The starting design is a helical minibinder of 68 residues that lays its second and third helices against loops and strands of its target, a chemotaxis signal transduction protein from Chamaesiphon.

Target sequence: MSKIIDRASPSSSSQQLLARQSESDAQERFLGFTIGDDLNALIPLIDLQATIKILLSEILPVPQMHESLLGIINYGGKATWVLDLAHLMGGNGYLKTPELTTGMGMLFQIHNETVAMLIDRVGTIETYNFQQCLPIGETMFTEQMRLFLAGYFIDEKQQSRVVIDLQQVIRAII

Starting binder sequence: MTEEEAARLLARYPEEDQEFLLVAVRLYASAGGRRDRRAFREALRGRKRRLWSAPDFDLERLARELDR

In silico complex, binder last:
């Protein structure tokens, strides 16, 4: 049974409500999405600025960058890096799918840079309690995939949803 | 070169593209060799035709101005 945090002894019901809100604040909203062939993934919604449609022909390749960084685009006047997330995690990504003309990108602000992570499909907003996050097992995924996974949740249909570790993604490409 | 000087060099282009163009010029200037610079210039030429509708856009000249 979760413990209610009591912040102040003279407190009225306000303080009890704040303690209960603190417990419910362990709930976090995630954007569900898919990458690669079948990986169902989550990213915290608080980290996401937007989802955008990217014309792949407008990505300007930049030499001597991480090979999963496809280049830059002009998004709303800002130079925006385009990251092939599936490729970063060891899959084929967009580098092996030349007939595609558009892709979906999840926008993030990283330091003073804007980065769009390419994904297959945007899903729904899902809510999970951090305390229910399970660790990635040593045999669940390849070693390269595990570098970028923070854990997973089990949804109400008993399907796993992996959480992308944005910090590890950032470290890999800078 | 200062941000203000770069802004003046790019002022003839659409305002919504100027920051992107500045980044592109800086990436061009920092490219390691002639082949990389040529590939980058050709890739830029093939994008966003409104950027290329300014016939006096000279990526190499702008890159030299940024290096002074």
């Amino acid at each position: 049974m979760s413990k209610i945090i009591d912040r102040a002894s003279p407190s009225s019901s306000s303080q009890q409500l704040l303690a209960r809100q603190s417990e419910s604040d362990a709930q976090e909203r995630f954007l569900g999405f898919t990458i690669g062939d079948d990986l169902n993934a989550l990213i915290p919604l608080i980290d996401l600025q937007a989802t955008i449609k990217i014309l792949l022909s407008e990505i300007l390749p930049v030499p001597q960058m991480h090979e999963s960084l496809l280049g830059i685009i002009n998004y709303g006047g800002k130079a925006t890096w385009v990251l092939d997330l599936a490729h970063l995690m060891g899959g084929n990504g967009y580098l092996k799918t030349p007939e595609l003309t558009t892709g979906m990108g999840m926008l993030f602000q990283i330091h003073n840079e804007t980065v769009a992570m390419l994904i297959d499909r945007v899903g729904t907003i899902e809510t999970y309690n951090f305390q229910q996050c399970l660790p990635i097992g040593e045999t669940m995924f390849t070693e390269q995939m595990r570098l970028f996974l923070a854990g997973y949740f089990i949804d109400e249909k008993q399907q796993s949803r992996v959480v992308i570790d944005l910090q590890q993604v950032i470290r890999a490409i800078i | 070169m200062t941000e203000e000087e770069a802004a003046r060099l790019l002022a003839r282009y659409p305002e919504e593209d100027q920051e992107f163009l500045l980044v592109a010029v800086r990436l061009y200037a920092s490219a390691g060799g002639r082949r990389d610079r040529r590939a980058f210039r050709e890739a830029l030429r093939g994008r966003k035709r409104r950027l290329w509708s300014a016939p006096d856009f000279d990526l190499e000249r702008l890159a030299r101005e940024l290096d002074r």

From helix 2, the binder's Phe20 rests against target Leu60, Ile72, Ile73 and Asn74, while its Asp17 hydrogen-bonds to that same asparagine. Binder Val23 meets target Ala79, and binder Leu27 meets target Val62 and Trp81. From helix 3, the binder's Asp36, Phe40, Leu44 and Arg47 line the target stretch from Ser57 to Gln64, and binder Lys48 forms a salt bridge with target Glu58.

All structures and binding outcomes here are computed, not measured. Each round mutates the parent, meaning the best binder so far, and is judged against it.

Round 1. How do Glu16Tyr and Leu27Ile together affect the favourability of binding?

Result: Predicted favourability goes down, and the parent stays. In the parent's helix 2, Glu16 only grazes target Asn74 and Gly77, whereas Leu27 sits against target Val62 and Trp81. The variant cannot be placed reliably, so its contacts are unknown. Isoleucine branches closer to the backbone and may fit that hydrophobic patch less well, but either mutation could be responsible.

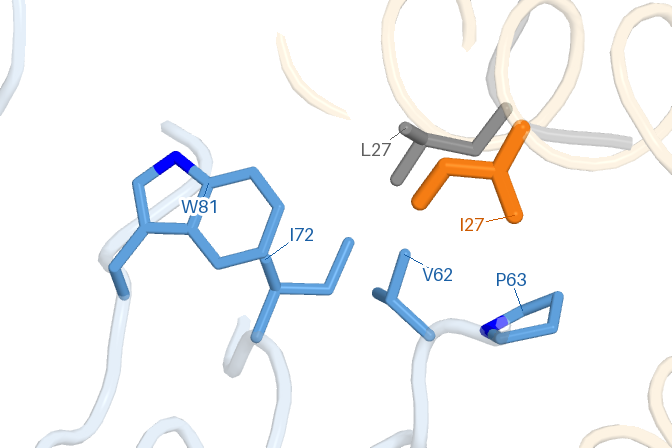
Leu27Ile is shown near target Val62, Pro63, Ile72 and Trp81, with the old side chain gray, the new one orange and target residues blue. Each close-up shows one of several predicted models, with close polar atoms joined by dashes; the text goes by what most predictions agree on, which may be fewer bonds.

Round 2. Does Phe20Tyr strengthen the binder's hold on the target?

Result: No, modelled binding gets weaker, and the mutation is dropped. Tyrosine keeps the ring's contacts with target Ile72, Ile73 and Asn74 but trades Leu60 for Ala79, while binder Leu27 gains target Ile72. The added hydroxyl may be awkward in this largely nonpolar site, shifting the ring away from Leu60.

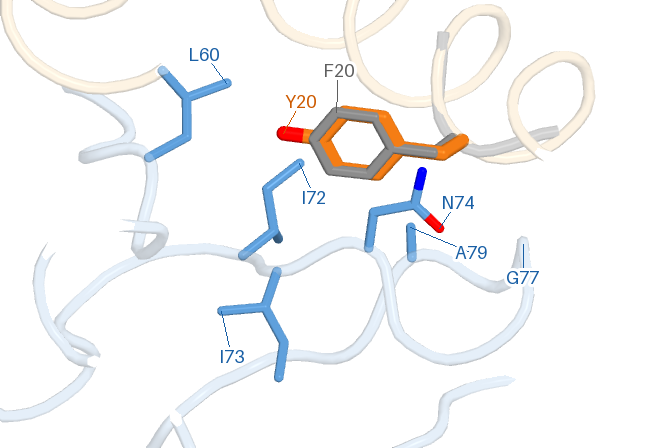
Phe20Tyr is shown among target Leu60, Ile72, Ile73, Asn74 and Ala79.

Round 3. If the Asp17Asn variant were built, would it beat the parent at binding?

Result: Probably not; it is predicted to fall short. The parent's Asp17, in helix 2, hydrogen-bonds to target Asn74, and the variant has no dependable placement. Asparagine is similar in size and can also hydrogen-bond, which suggests that the charged carboxylate itself matters.

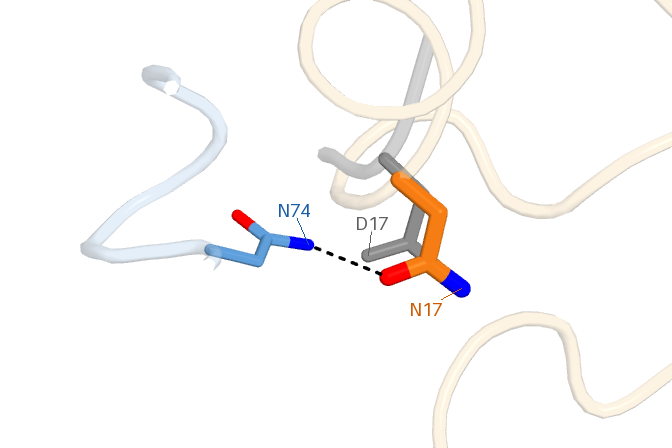
Asp17Asn is shown beside target Asn74.

Round 4. Is Phe20Leu deleterious to binding?

Result: Yes, it is predicted to be strongly deleterious. How the variant sits is unresolved. Leucine is still hydrophobic, but it probably cannot span target Leu60 and the Ile72 to Asn74 strand as the broad, flat ring does.

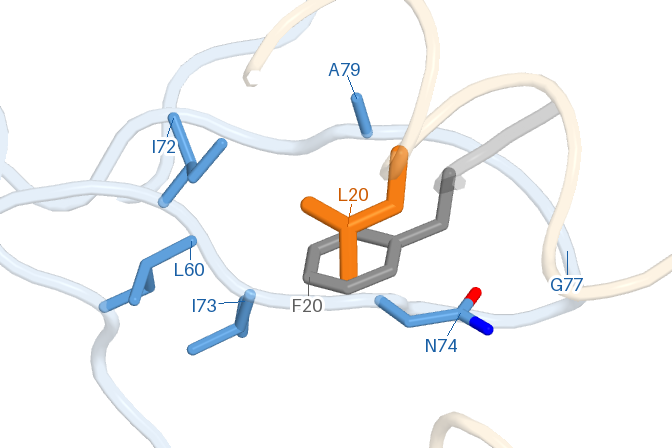
Phe20Leu appears with target Leu60, Ile72, Ile73 and Asn74.

Round 5. What does Glu19Arg do to the favourability of binding?

Result: Computed favourability drops sharply. Glu19, in binder helix 2, makes only glancing contact with target Gly77 and Lys78, and no trustworthy arrangement emerges for the variant. A plausible cause is the charge reversal, which would put a positive side chain near the target's lysine.

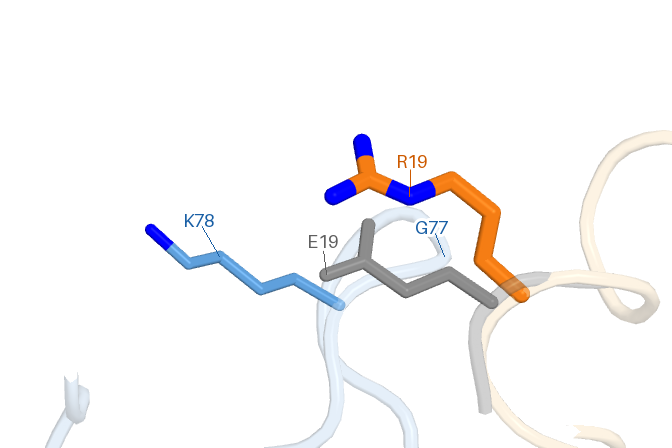
Glu19Arg is shown near target Gly77 and Lys78.

Round 6. Does Gly32Lys tighten the binder's grip?

Result: No, binding is predicted to weaken. Gly32 lies in a binder loop with no lasting target contact, and the variant's position is uncertain, so contacts do not explain the loss. The loop may accommodate a long, charged side chain poorly.

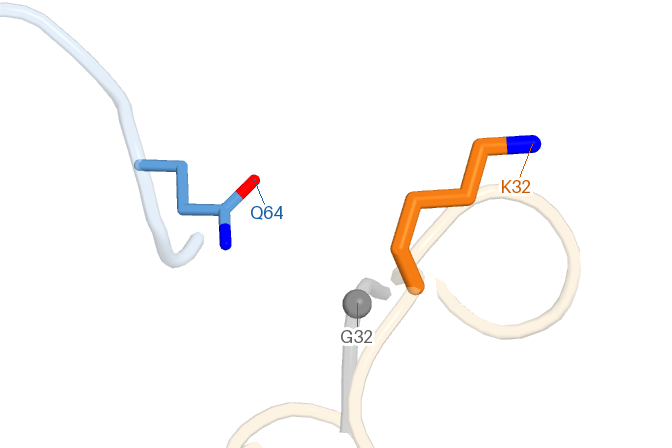
Gly32Lys is shown near target Gln64.

Round 7. Would a Phe20Ser variant outdo the parent at binding?

Result: Probably not; it is expected to fall far short. The variant finds no convincing fit. A small, polar serine offers little to replace the ring's contact with target Leu60, Ile72 and Ile73, so helix 2 likely loses a hydrophobic anchor.

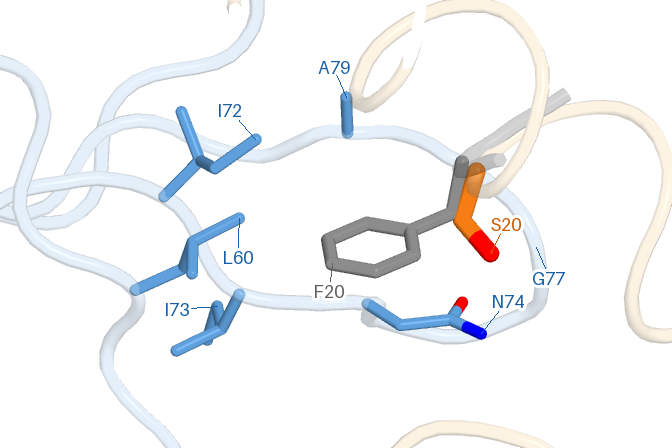
Phe20Ser is laid onto the parent's pose, with target Leu60, Ile72, Ile73 and Asn74 drawn.

Round 8. Is Asp17Leu harmful to binding?

Result: Yes, the prediction is that it is harmful. The new contacts cannot be read with confidence, but a leucine side chain cannot make aspartate's hydrogen bond to target Asn74. With asparagine also falling short, this position seems to prefer a short, acidic group.

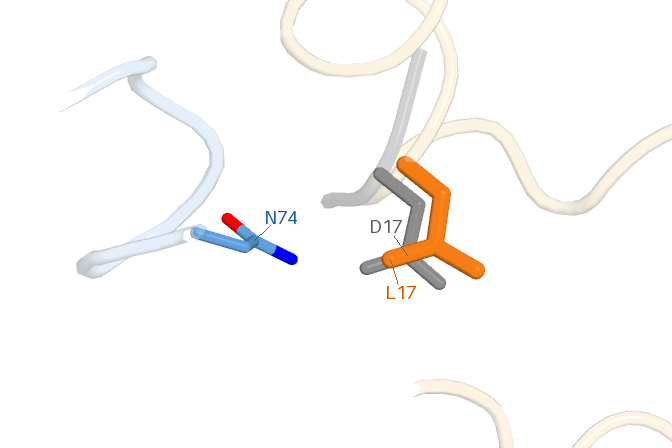
Asp17Leu appears next to target Asn74.

Round 9. How is the favourability of binding affected by Arg47Lys?

Result: It goes down in the prediction, leaving the starting design as parent. Arg47, in binder helix 3, hydrogen-bonds to the backbone of target Ser57 and Ile59 and lies against Ile59 and Leu60. The variant's placement is unclear. Lysine keeps the charge, so the loss may reflect the shape and hydrogen-bonding geometry of its tip.

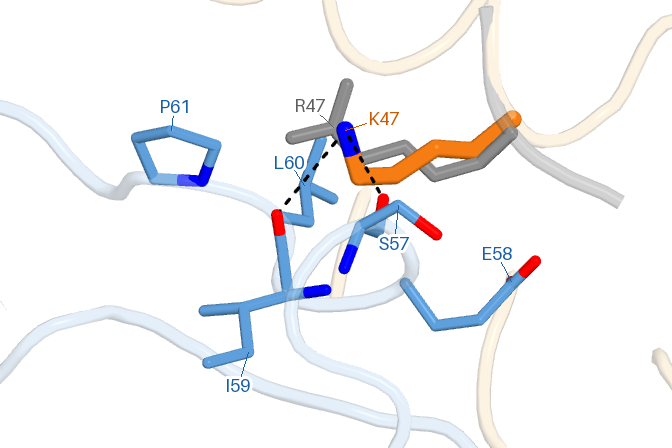
Arg47Lys is shown along the target stretch from Ser57 to Pro61.

Round 10. Does Ala31Leu strengthen how the binder holds the target?

Result: Yes, it greatly strengthens predicted binding, and the variant becomes the parent. In the loop after binder helix 2, Ala31 hardly reaches target Pro63, whereas leucine settles against both Pro63 and Gln64. The backbone of binder Gly32 also gains a hydrogen bond to target Gln64, and binder Glu19 a salt bridge to target Lys78. The larger nonpolar side chain probably covers unused surface and steadies the rest of the interface.

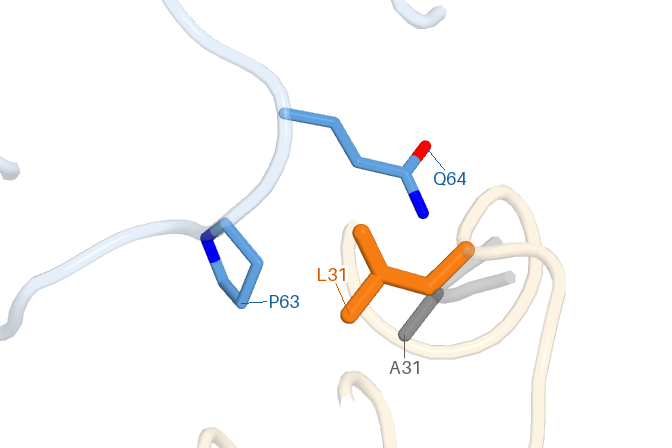
Ala31Leu is shown with target Pro63 and Gln64.

Round 11. If a variant with Glu19His and Gly32Ser were built, would it bind better than the parent?

Result: Most likely, yes; it is predicted to bind better, and both mutations join Leu31 in the new parent. His19 gives up the salt bridge to target Lys78 but still leans on that residue, and it adds contact with target Ala79 and a hydrogen bond to its backbone. Ser32 retains glycine's backbone hydrogen bond to target Gln64. The new contacts suggest that histidine suits this target strand, though neither mutation is tested alone.

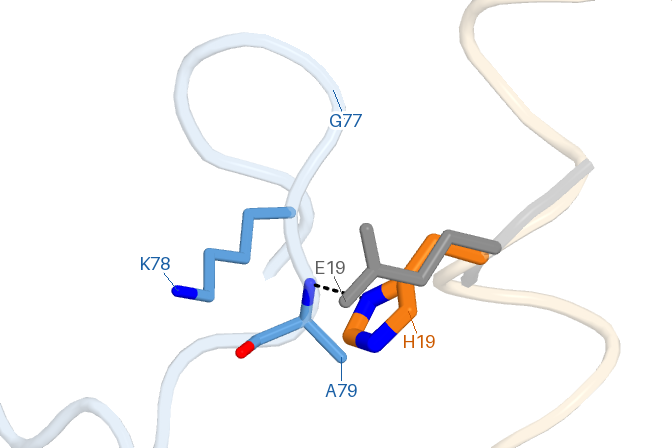
Glu19His is shown beside target Gly77, Lys78 and Ala79.

Round 12. Is Leu51Ile deleterious to binding?

Result: No, it is computed to be about neutral, and it is not carried forward. Position 51 is in binder helix 4, where neither side chain keeps in touch with the target. The swap likely leaves the interface undisturbed.

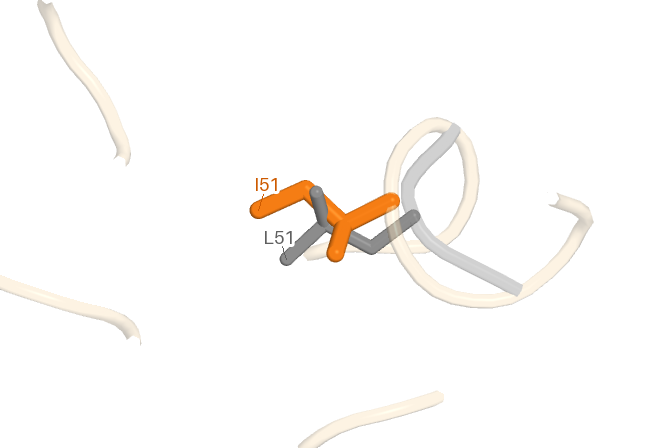
Leu51Ile is shown with no target residue close enough to draw.

Round 13. How does the favourability of binding respond to Ala43Arg with Arg47Asn?

Result: Predicted favourability falls steeply, and the pair is discarded. In the parent's helix 3, Ala43 skims target Leu60 and Pro61, while Arg47 bonds to the target backbone at Ser57 and Ile59. The variant has no reliable binding arrangement. A bulky, charged arginine may crowd the nonpolar Leu60 and Pro61, but this round alone cannot separate the mutations.

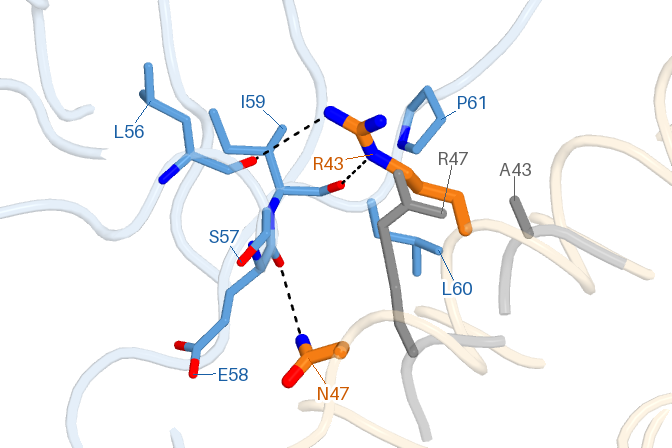
Ala43Arg and Arg47Asn are shown along target Leu56 to Pro61.

Round 14. Do Leu27Gln and Phe40Ile give the binder a firmer hold?

Result: No, modelled binding gets much weaker. The parent's Leu27 touches target Val62, Ile72 and Trp81, and its Phe40, in helix 3, covers target Leu60 through Pro63. The variant's contacts are unresolved. Glutamine brings a polar group to a greasy patch and isoleucine offers less surface than a ring, so either or both could erode the hydrophobic centre of the interface.

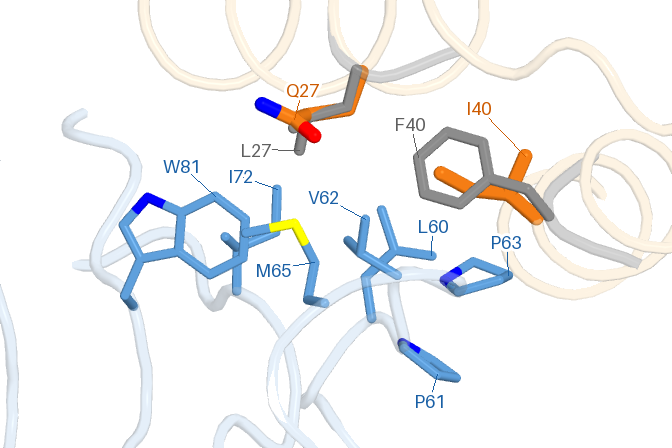
Leu27Gln and Phe40Ile appear with target Leu60 to Pro63, Ile72 and Trp81.

Round 15. Would a Leu59Val variant beat the parent at binding?

Result: Probably not; they are predicted to be about even, so the parent stays. The binder's position 59, in helix 5, makes no persistent target contact as leucine or valine, which may be why shortening it matters little.

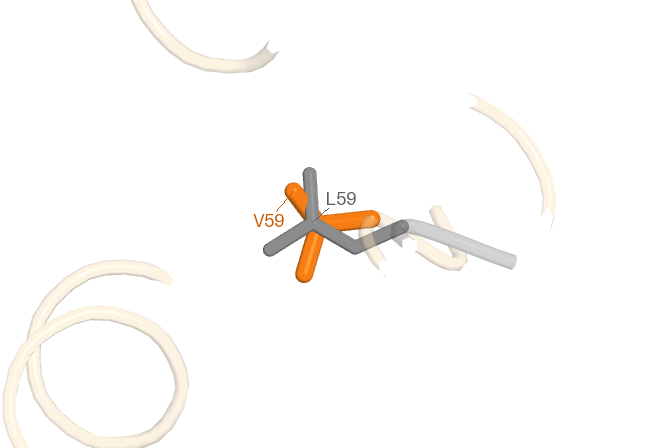
Binder Leu59Val is shown with no target residue within drawing range.

Round 16. Is Arg47Asn on its own deleterious to binding?

Result: No, it is roughly neutral in the prediction, and the parent keeps arginine. Asparagine replaces the hydrogen bonds to the backbone of target Ser57 and Ile59 with bonding to the backbone of Glu58, and it stays against Leu60 while losing Ile59. This alternative grip apparently suffices, so positive charge seems dispensable here. The loss in round 13 therefore points to Ala43Arg, alone or in combination.

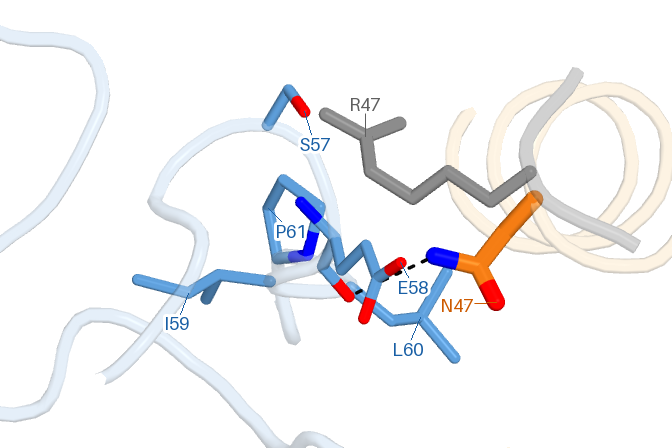
Arg47Asn is shown with target Ser57, Glu58, Ile59 and Leu60.

Round 17. How does Ala54Ile affect the favourability of binding?

Result: Computed favourability is essentially unaffected, and the mutation is not kept. Neither residue at this binder loop position engages the target consistently, so the extra hydrophobic bulk presumably has no target surface to cover.

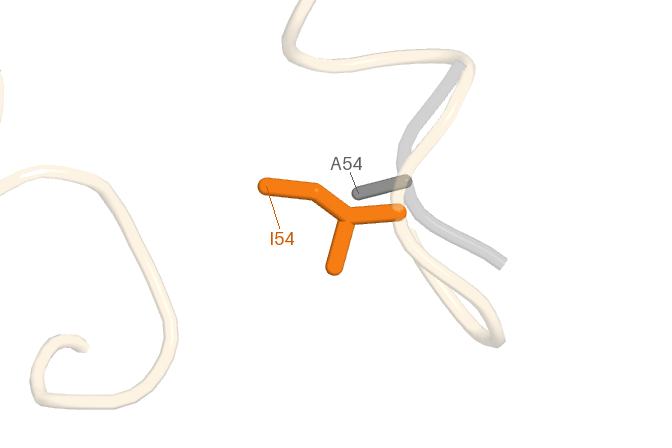
Ala54Ile is shown with no target residue near enough to include.

Round 18. Does Ser30Ala strengthen the binder's hold?

Result: No, predicted binding stays roughly where it was, and the parent is retained. Serine and alanine alike only brush target Gln64 from binder helix 2, suggesting that the hydroxyl contributes little. Binder Arg50 gains contact with target Glu58, without evident benefit.

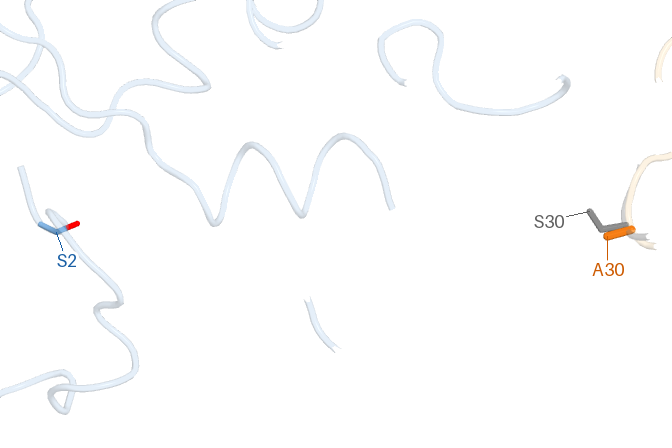
Ser30Ala is shown with target Ser2.

The best design overall is the one from round 11, carrying Glu19His, Ala31Leu and Gly32Ser. It is predicted to bind far better than the starting design, and its interface is modelled with confidence.

Final binder sequence: MTEEEAARLLARYPEEDQHFLLVAVRLYASLSGRRDRRAFREALRGRKRRLWSAPDFDLERLARELDR

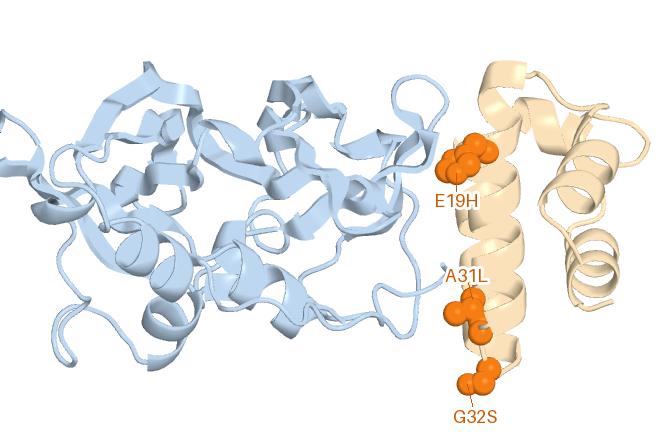
The whole final complex is shown with the target pale blue, the binder pale orange and the side chains that differ from the start as orange spheres.

For this target, the predictions favour a hydrophobic centre bordered by hydrogen bonds. Binder Phe20 spans target Leu60 and the strand residues Ile72 to Asn74 and Ala79, and it outperforms tyrosine and, by a wide margin, leucine and serine. Binder Leu27 and Phe40 cover the nonpolar surface around target Val62, though each is mutated only as part of a pair. The binder's untested Val23 and Leu44 extend that nonpolar face. The clearest gain comes from a leucine at binder position 31, large enough to reach target Pro63 and Gln64.

Around the edge, the favoured design offers Asp17 to target Asn74, His19 to the backbone of target Ala79, and both Asp36 and the Ser32 backbone to target Gln64. The benefit of His19 and Ser32 is seen only jointly. Binder position 47 appears to need a side chain that can hydrogen-bond to the target backbone while touching Leu60. Arginine and asparagine both serve, whereas lysine, tried in an earlier parent, falls short.

The predictions argue against replacing the binder's Phe20 or Asp17, putting arginine at position 19 or lysine at 32, and probably adding charged bulk at 43. Nonpolar swaps at binder positions 51, 54 and 59, away from the target, bring no predicted gain.